# Mutating a nanobody against a Veillonella DNA repair methyltransferase

The target is a methylated-DNA--protein-cysteine methyltransferase, or possibly one domain of it, from an unclassified Veillonella.

Target sequence: MSIIYTTYESPLGTLTLYATASALVGLTFPTQSVNFQEPVVIDKTISSPILQQTIQWLDQYFVGQVPTMMIPLAPQGTTFQQKVWSQLQHIPYGTSLTYGELSQRVFNSPIPKGAQAIGSAVGANPISLIIPCHRVLGKGKALTGYTGGLSIKRALLSIENISFVDK

Starting nanobody (VHH) sequence: QVQLVETGGGLVQPGGSLRLSCTASGFNFKIYKMNWVRQAPGKGLEWLSGIYGLIDTTYYADSVKGRFTISRDNAKNTLYLQMNSLQPDDTAVYFCARTRLGRDPDDFDYWGQGTQVTVSS

The site centres on a target strand and loop running from Tyr8 to Thr14, flanked by helices bearing Phe62, Val63, Ile152 and Ile159. It is largely hydrophobic, with a charged side chain at Glu9. Numbering is sequential along each chain and follows no antibody scheme.

Each candidate is made from the best design so far, called the reference, and compared with it. All structures and binding effects are a model's predictions, plausible estimates rather than measurements.

## Ile31→Trp

With Ile31→Trp in CDR1, predicted affinity is higher than for the starting design. Isoleucine touches target Pro11 and Val63, whereas tryptophan spans Phe62, Val63 and Ile159. Its broad ring probably covers this hydrophobic patch more fully. Binder Tyr52 and Ile55 also gain contacts, and the candidate becomes the reference.

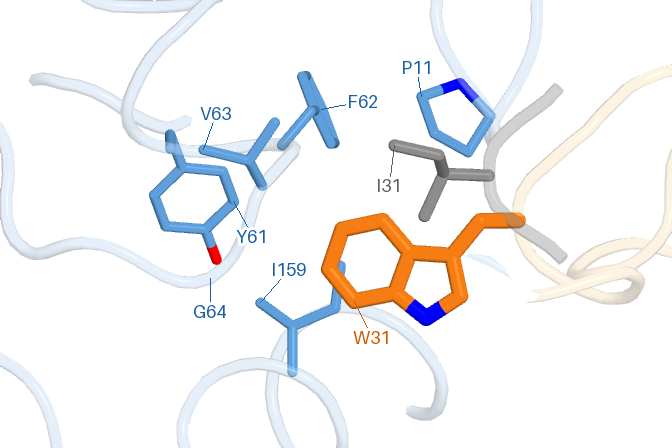
Ile31→Trp near target Phe62, Val63 and Ile159, with the old side chain gray, the new one orange and target residues blue. The close-ups each come from a single predicted structure, whose polar contacts are dashed; the text goes by what most predictions agree on, which may be fewer bonds.

## Leu54→Val and Ile55→Ala

Together, Leu54→Val and Ile55→Ala in CDR2 score far below the reference. Originally both residues meet target Leu12, with Leu54 also reaching Pro11 and Ile55 reaching Ile152. The candidate cannot be placed reliably. Shorter side chains may lose hydrophobic contact, though the two effects cannot be separated here.

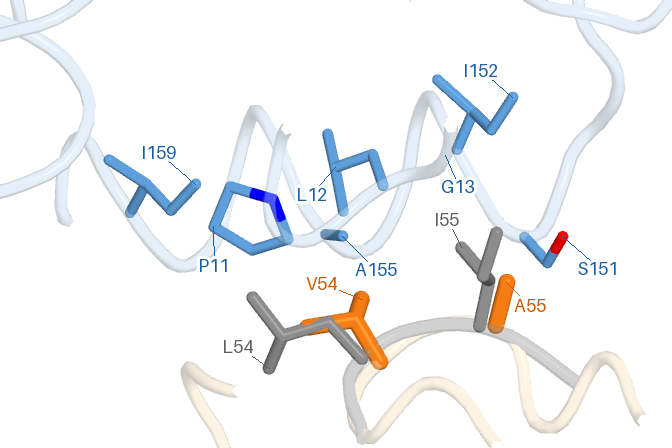
Leu54→Val and Ile55→Ala, overlaid on the reference pose near target Pro11, Leu12 and Ile152.

## Ile55→Phe

The Ile55→Phe candidate is predicted to bind much more weakly. Isoleucine rests against target Leu12 and Ile152, but phenylalanine yields no dependable binding geometry. Hydrophobicity alone is apparently insufficient here.

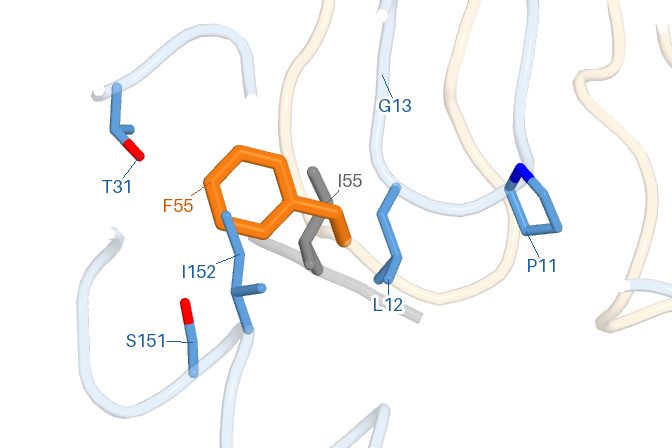
Ile55→Phe beside target Leu12 and Ile152.

## Tyr52→Phe and Leu101→Asp

Combining Tyr52→Phe in CDR2 with Leu101→Asp in CDR3 lowers predicted affinity sharply. In the reference, Tyr52 hydrogen-bonds to target Glu9 and Leu101 lies against Pro11; the candidate's placement is uncertain. Removing the hydroxyl, putting a charge against proline, or both could be responsible.

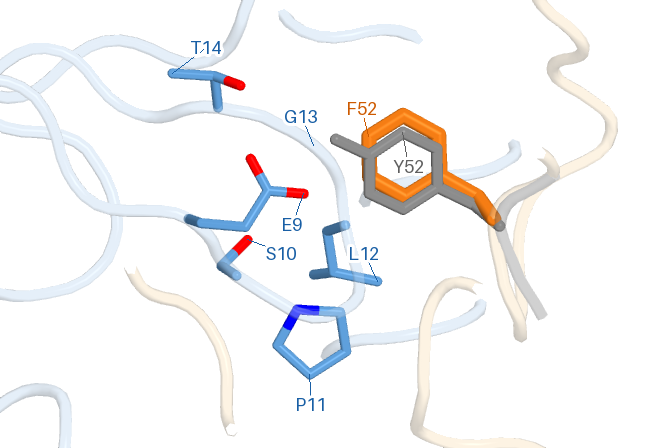
Tyr52→Phe, overlaid on the reference pose near target Glu9 and Pro11.

## Leu101→Ile

Leu101→Ile outperforms the reference in silico. The new CDR3 side chain keeps target Pro11 and adds Tyr8, although binder Tyr52 loses its contact with Leu12, and binder Leu54 its contact with Pro11. Branching nearer the backbone may fit the strand better. The mutation joins Trp31 in the reference.

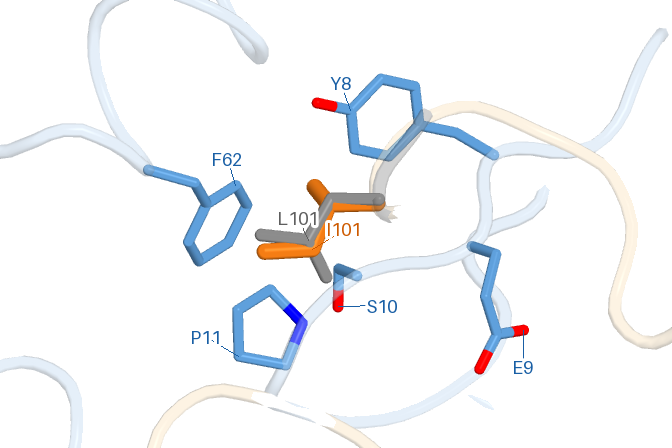
Leu101→Ile beside target Tyr8 and Pro11.

## Tyr52→Trp and Phe108→Glu

The pair Tyr52→Trp and Phe108→Glu underperforms badly in silico. Tryptophan retains target Pro11 and Gly13 but exchanges the Glu9 hydrogen bond for one to the Ser10 backbone. Binder position 108, in CDR3, has no persistent target contact before or after. Losing Glu9 is a plausible cost, but Glu108 could also disturb its own loop.

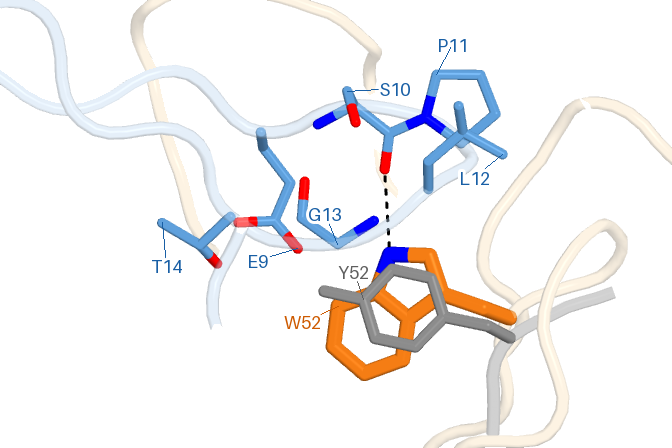
Tyr52→Trp beside target Glu9, Ser10 and Pro11.

## Gly102→Arg

Predicted affinity is far lower with Gly102→Arg in CDR3. Glycine forms a main-chain hydrogen bond with the backbone of target Glu9, while the arginine candidate has no trustworthy placement. Such a close backbone approach may leave little room for a side chain.

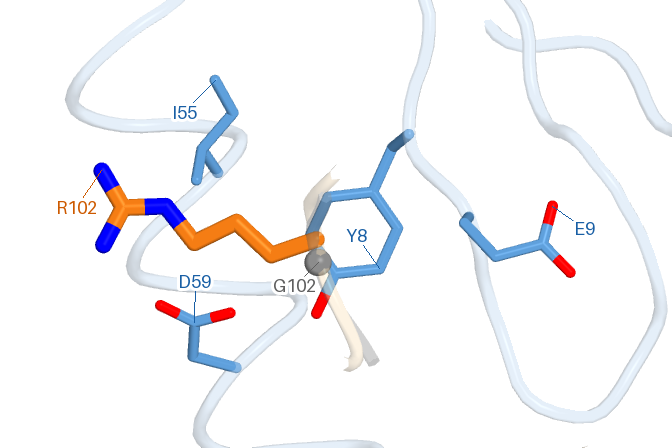
Gly102→Arg near target Tyr8, Glu9 and Asp59.

## Ile55→Leu

Ile55→Leu in CDR2 scores below the reference. Both isomers contact target Leu12, Ser151 and Ile152, and binder Trp31 and Leu54 even gain contacts. The contacts therefore do not explain the decline.

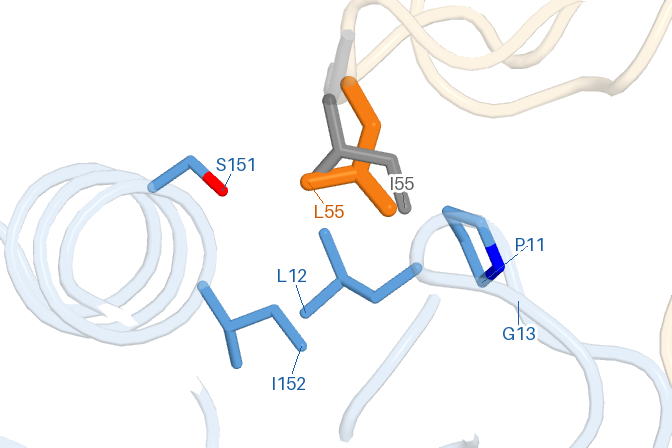
Ile55→Leu beside target Leu12, Ser151 and Ile152.

## Ile55→Tyr

With Ile55→Tyr, the nanobody is predicted to bind more weakly. Tyrosine keeps target Leu12 and Ile152, loses Ser151 and extends to Gly13 and Pro30. Its wider reach seems not to compensate for the altered fit.

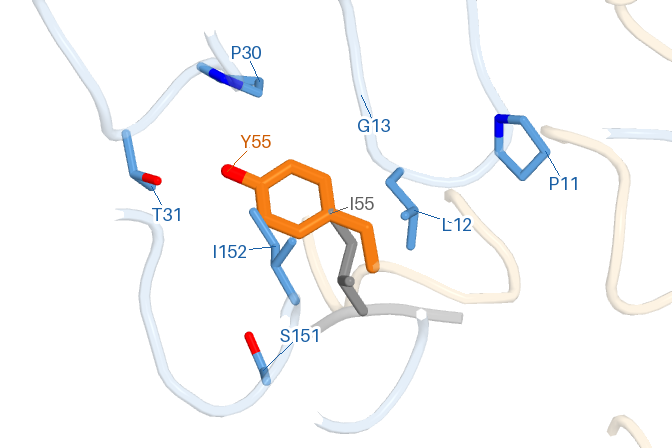
Ile55→Tyr among target Leu12, Gly13, Pro30 and Ile152.

## Tyr52→Asp

Tyr52→Asp gives much lower predicted affinity. Tyrosine bonds to target Glu9 and lies across Pro11 and Gly13, whereas aspartate only grazes the latter two. It may also repel Glu9. A backbone hydrogen bond gained between binder Leu54 and target Pro11 does not rescue the candidate.

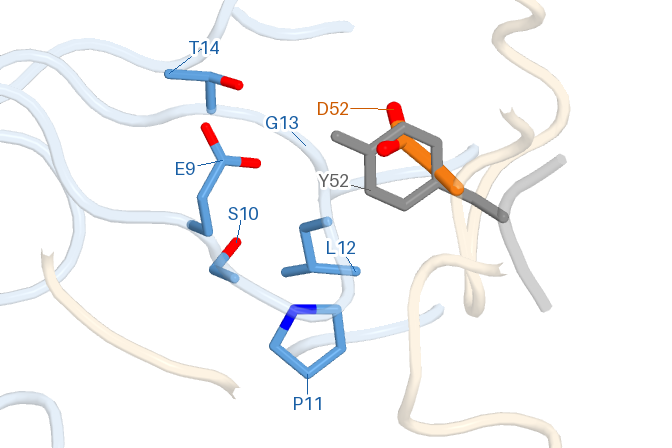
Tyr52→Asp near target Glu9, Pro11 and Gly13.

## Ile55→His

The Ile55→His candidate scores far below the reference. Histidine preserves the contacts with target Leu12, Ser151 and Ile152 and adds a hydrogen bond to the Leu12 backbone. Burying a polar ring among hydrophobic neighbours may cost more than that bond returns.

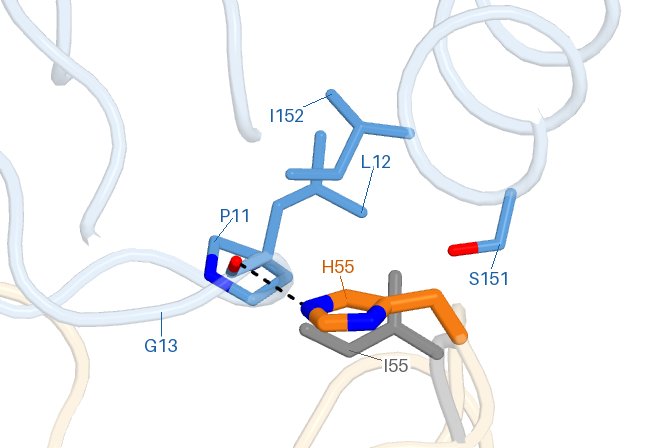
Ile55→His beside target Leu12, Ser151 and Ile152.

## Tyr52→His and Arg103→Tyr

A candidate carrying Tyr52→His and Arg103→Tyr underperforms in silico. Histidine keeps only target Gly13, giving up Pro11 and the Glu9 hydrogen bond. In CDR3, arginine merely brushes target Tyr8 and Glu9, while tyrosine settles against the target's Ile46 and Ile55. The losses at position 52 may dominate, but neither mutation is tested alone.

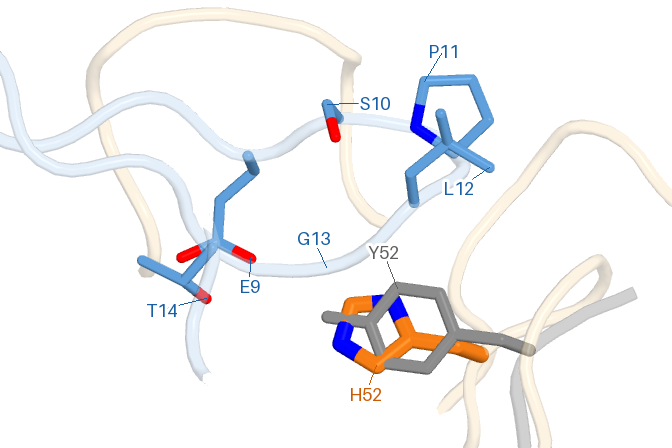
Tyr52→His near target Glu9, Pro11 and Gly13.

## Ile55→Ala

On its own, Ile55→Ala is predicted to weaken binding greatly. Alanine still reaches target Leu12 but loses Ser151 and Ile152, and contacts gained elsewhere do not compensate. This suggests that binder position 55 needs to bridge the target's loop and helix.

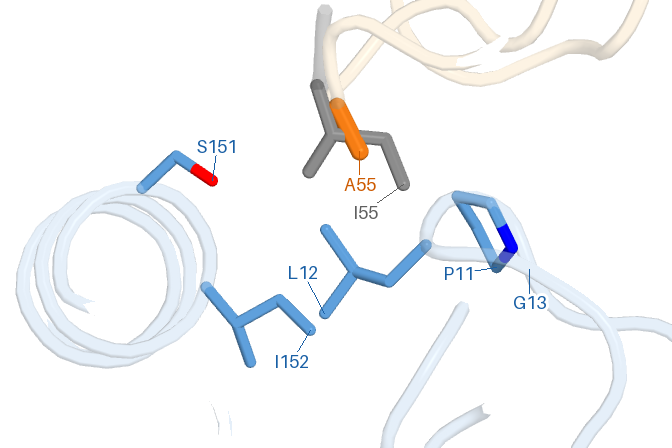
Ile55→Ala near target Leu12, Ser151 and Ile152.

## Ile55→Pro and Pro105→Tyr

Ile55→Pro in CDR2 with Pro105→Tyr in CDR3 scores far below the reference. The original isoleucine bridges target Leu12 and Ile152, and Pro105 lightly touches Glu9. No reliable complex emerges for the candidate. Adding or removing proline could reshape either loop.

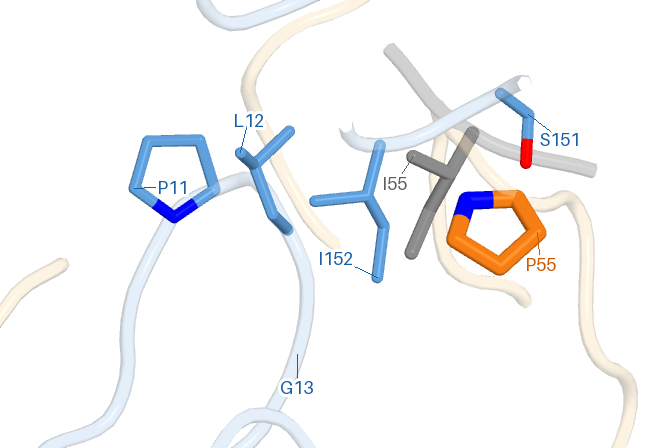
Ile55→Pro near target Leu12 and Ile152.

## Trp31→Gly

Predicted affinity is lower after Trp31→Gly in CDR1. In the current reference, tryptophan covers target Pro11, Phe62 and Ile159; glycine makes only marginal contact with Pro11. As in the earlier comparison with isoleucine, broader hydrophobic coverage appears useful here.

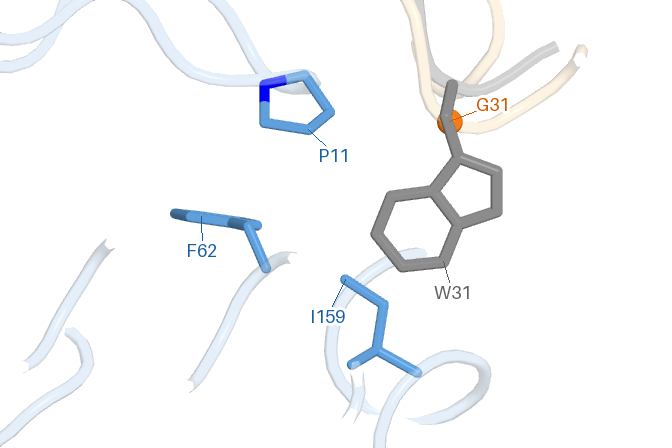
Trp31→Gly beside target Pro11, Phe62 and Ile159.

## Leu54→Met and Arg103→Tyr

With Leu54→Met and Arg103→Tyr, the nanobody is predicted to bind more tightly. In CDR2, leucine contacts only target Leu12, while the flexible methionine also reaches Pro11 and Ile159. In CDR3, tyrosine replaces arginine's glancing contacts with a hydrogen bond to the target's Lys44 backbone and packing against its Ile46 and Ile55. Binder Trp31 also regains target Val63.

Both mutations plausibly improve hydrophobic coverage, but their separate contributions are unknown. Both are carried forward.

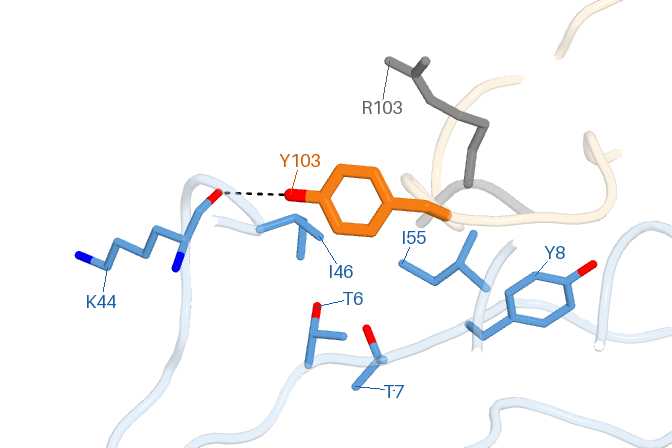
Arg103→Tyr beside target Lys44, Ile46 and Ile55.

## The final design and what the target favors

The best design combines Ile31→Trp, Leu54→Met, Leu101→Ile and Arg103→Tyr. It scores far above the starting nanobody, and its interface is predicted with confidence.

Final sequence: QVQLVETGGGLVQPGGSLRLSCTASGFNFKWYKMNWVRQAPGKGLEWLSGIYGMIDTTYYADSVKGRFTISRDNAKNTLYLQMNSLQPDDTAVYFCARTRIGYDPDDFDYWGQGTQVTVSS

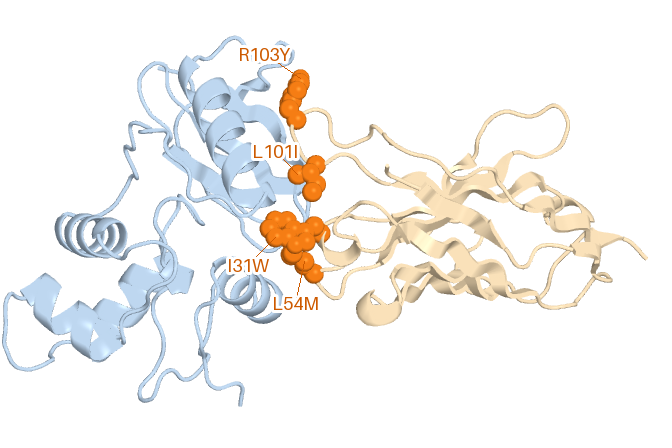
The final complex, with the target pale blue, the binder pale orange and side chains that differ from the start as orange spheres.

The predictions favor hydrophobic coverage around target Pro11 and Leu12. On the binder, this means a large aromatic at position 31 facing target Phe62, Val63 and Ile159, and isoleucine at 101 facing Tyr8 and Pro11. Binder position 55 prefers isoleucine between target Leu12 and Ile152 over every alternative tried, even leucine. Met54 and Tyr103 are favored as a pair.

Target Glu9 appears to be the polar anchor, engaged by the side chain of binder Tyr52 and the backbone of Gly102. The predictions argue for keeping both, and against aspartate at 52, a bulky charged residue at 102, removal of the side chain at 31, and small, polar or aromatic replacements at 55.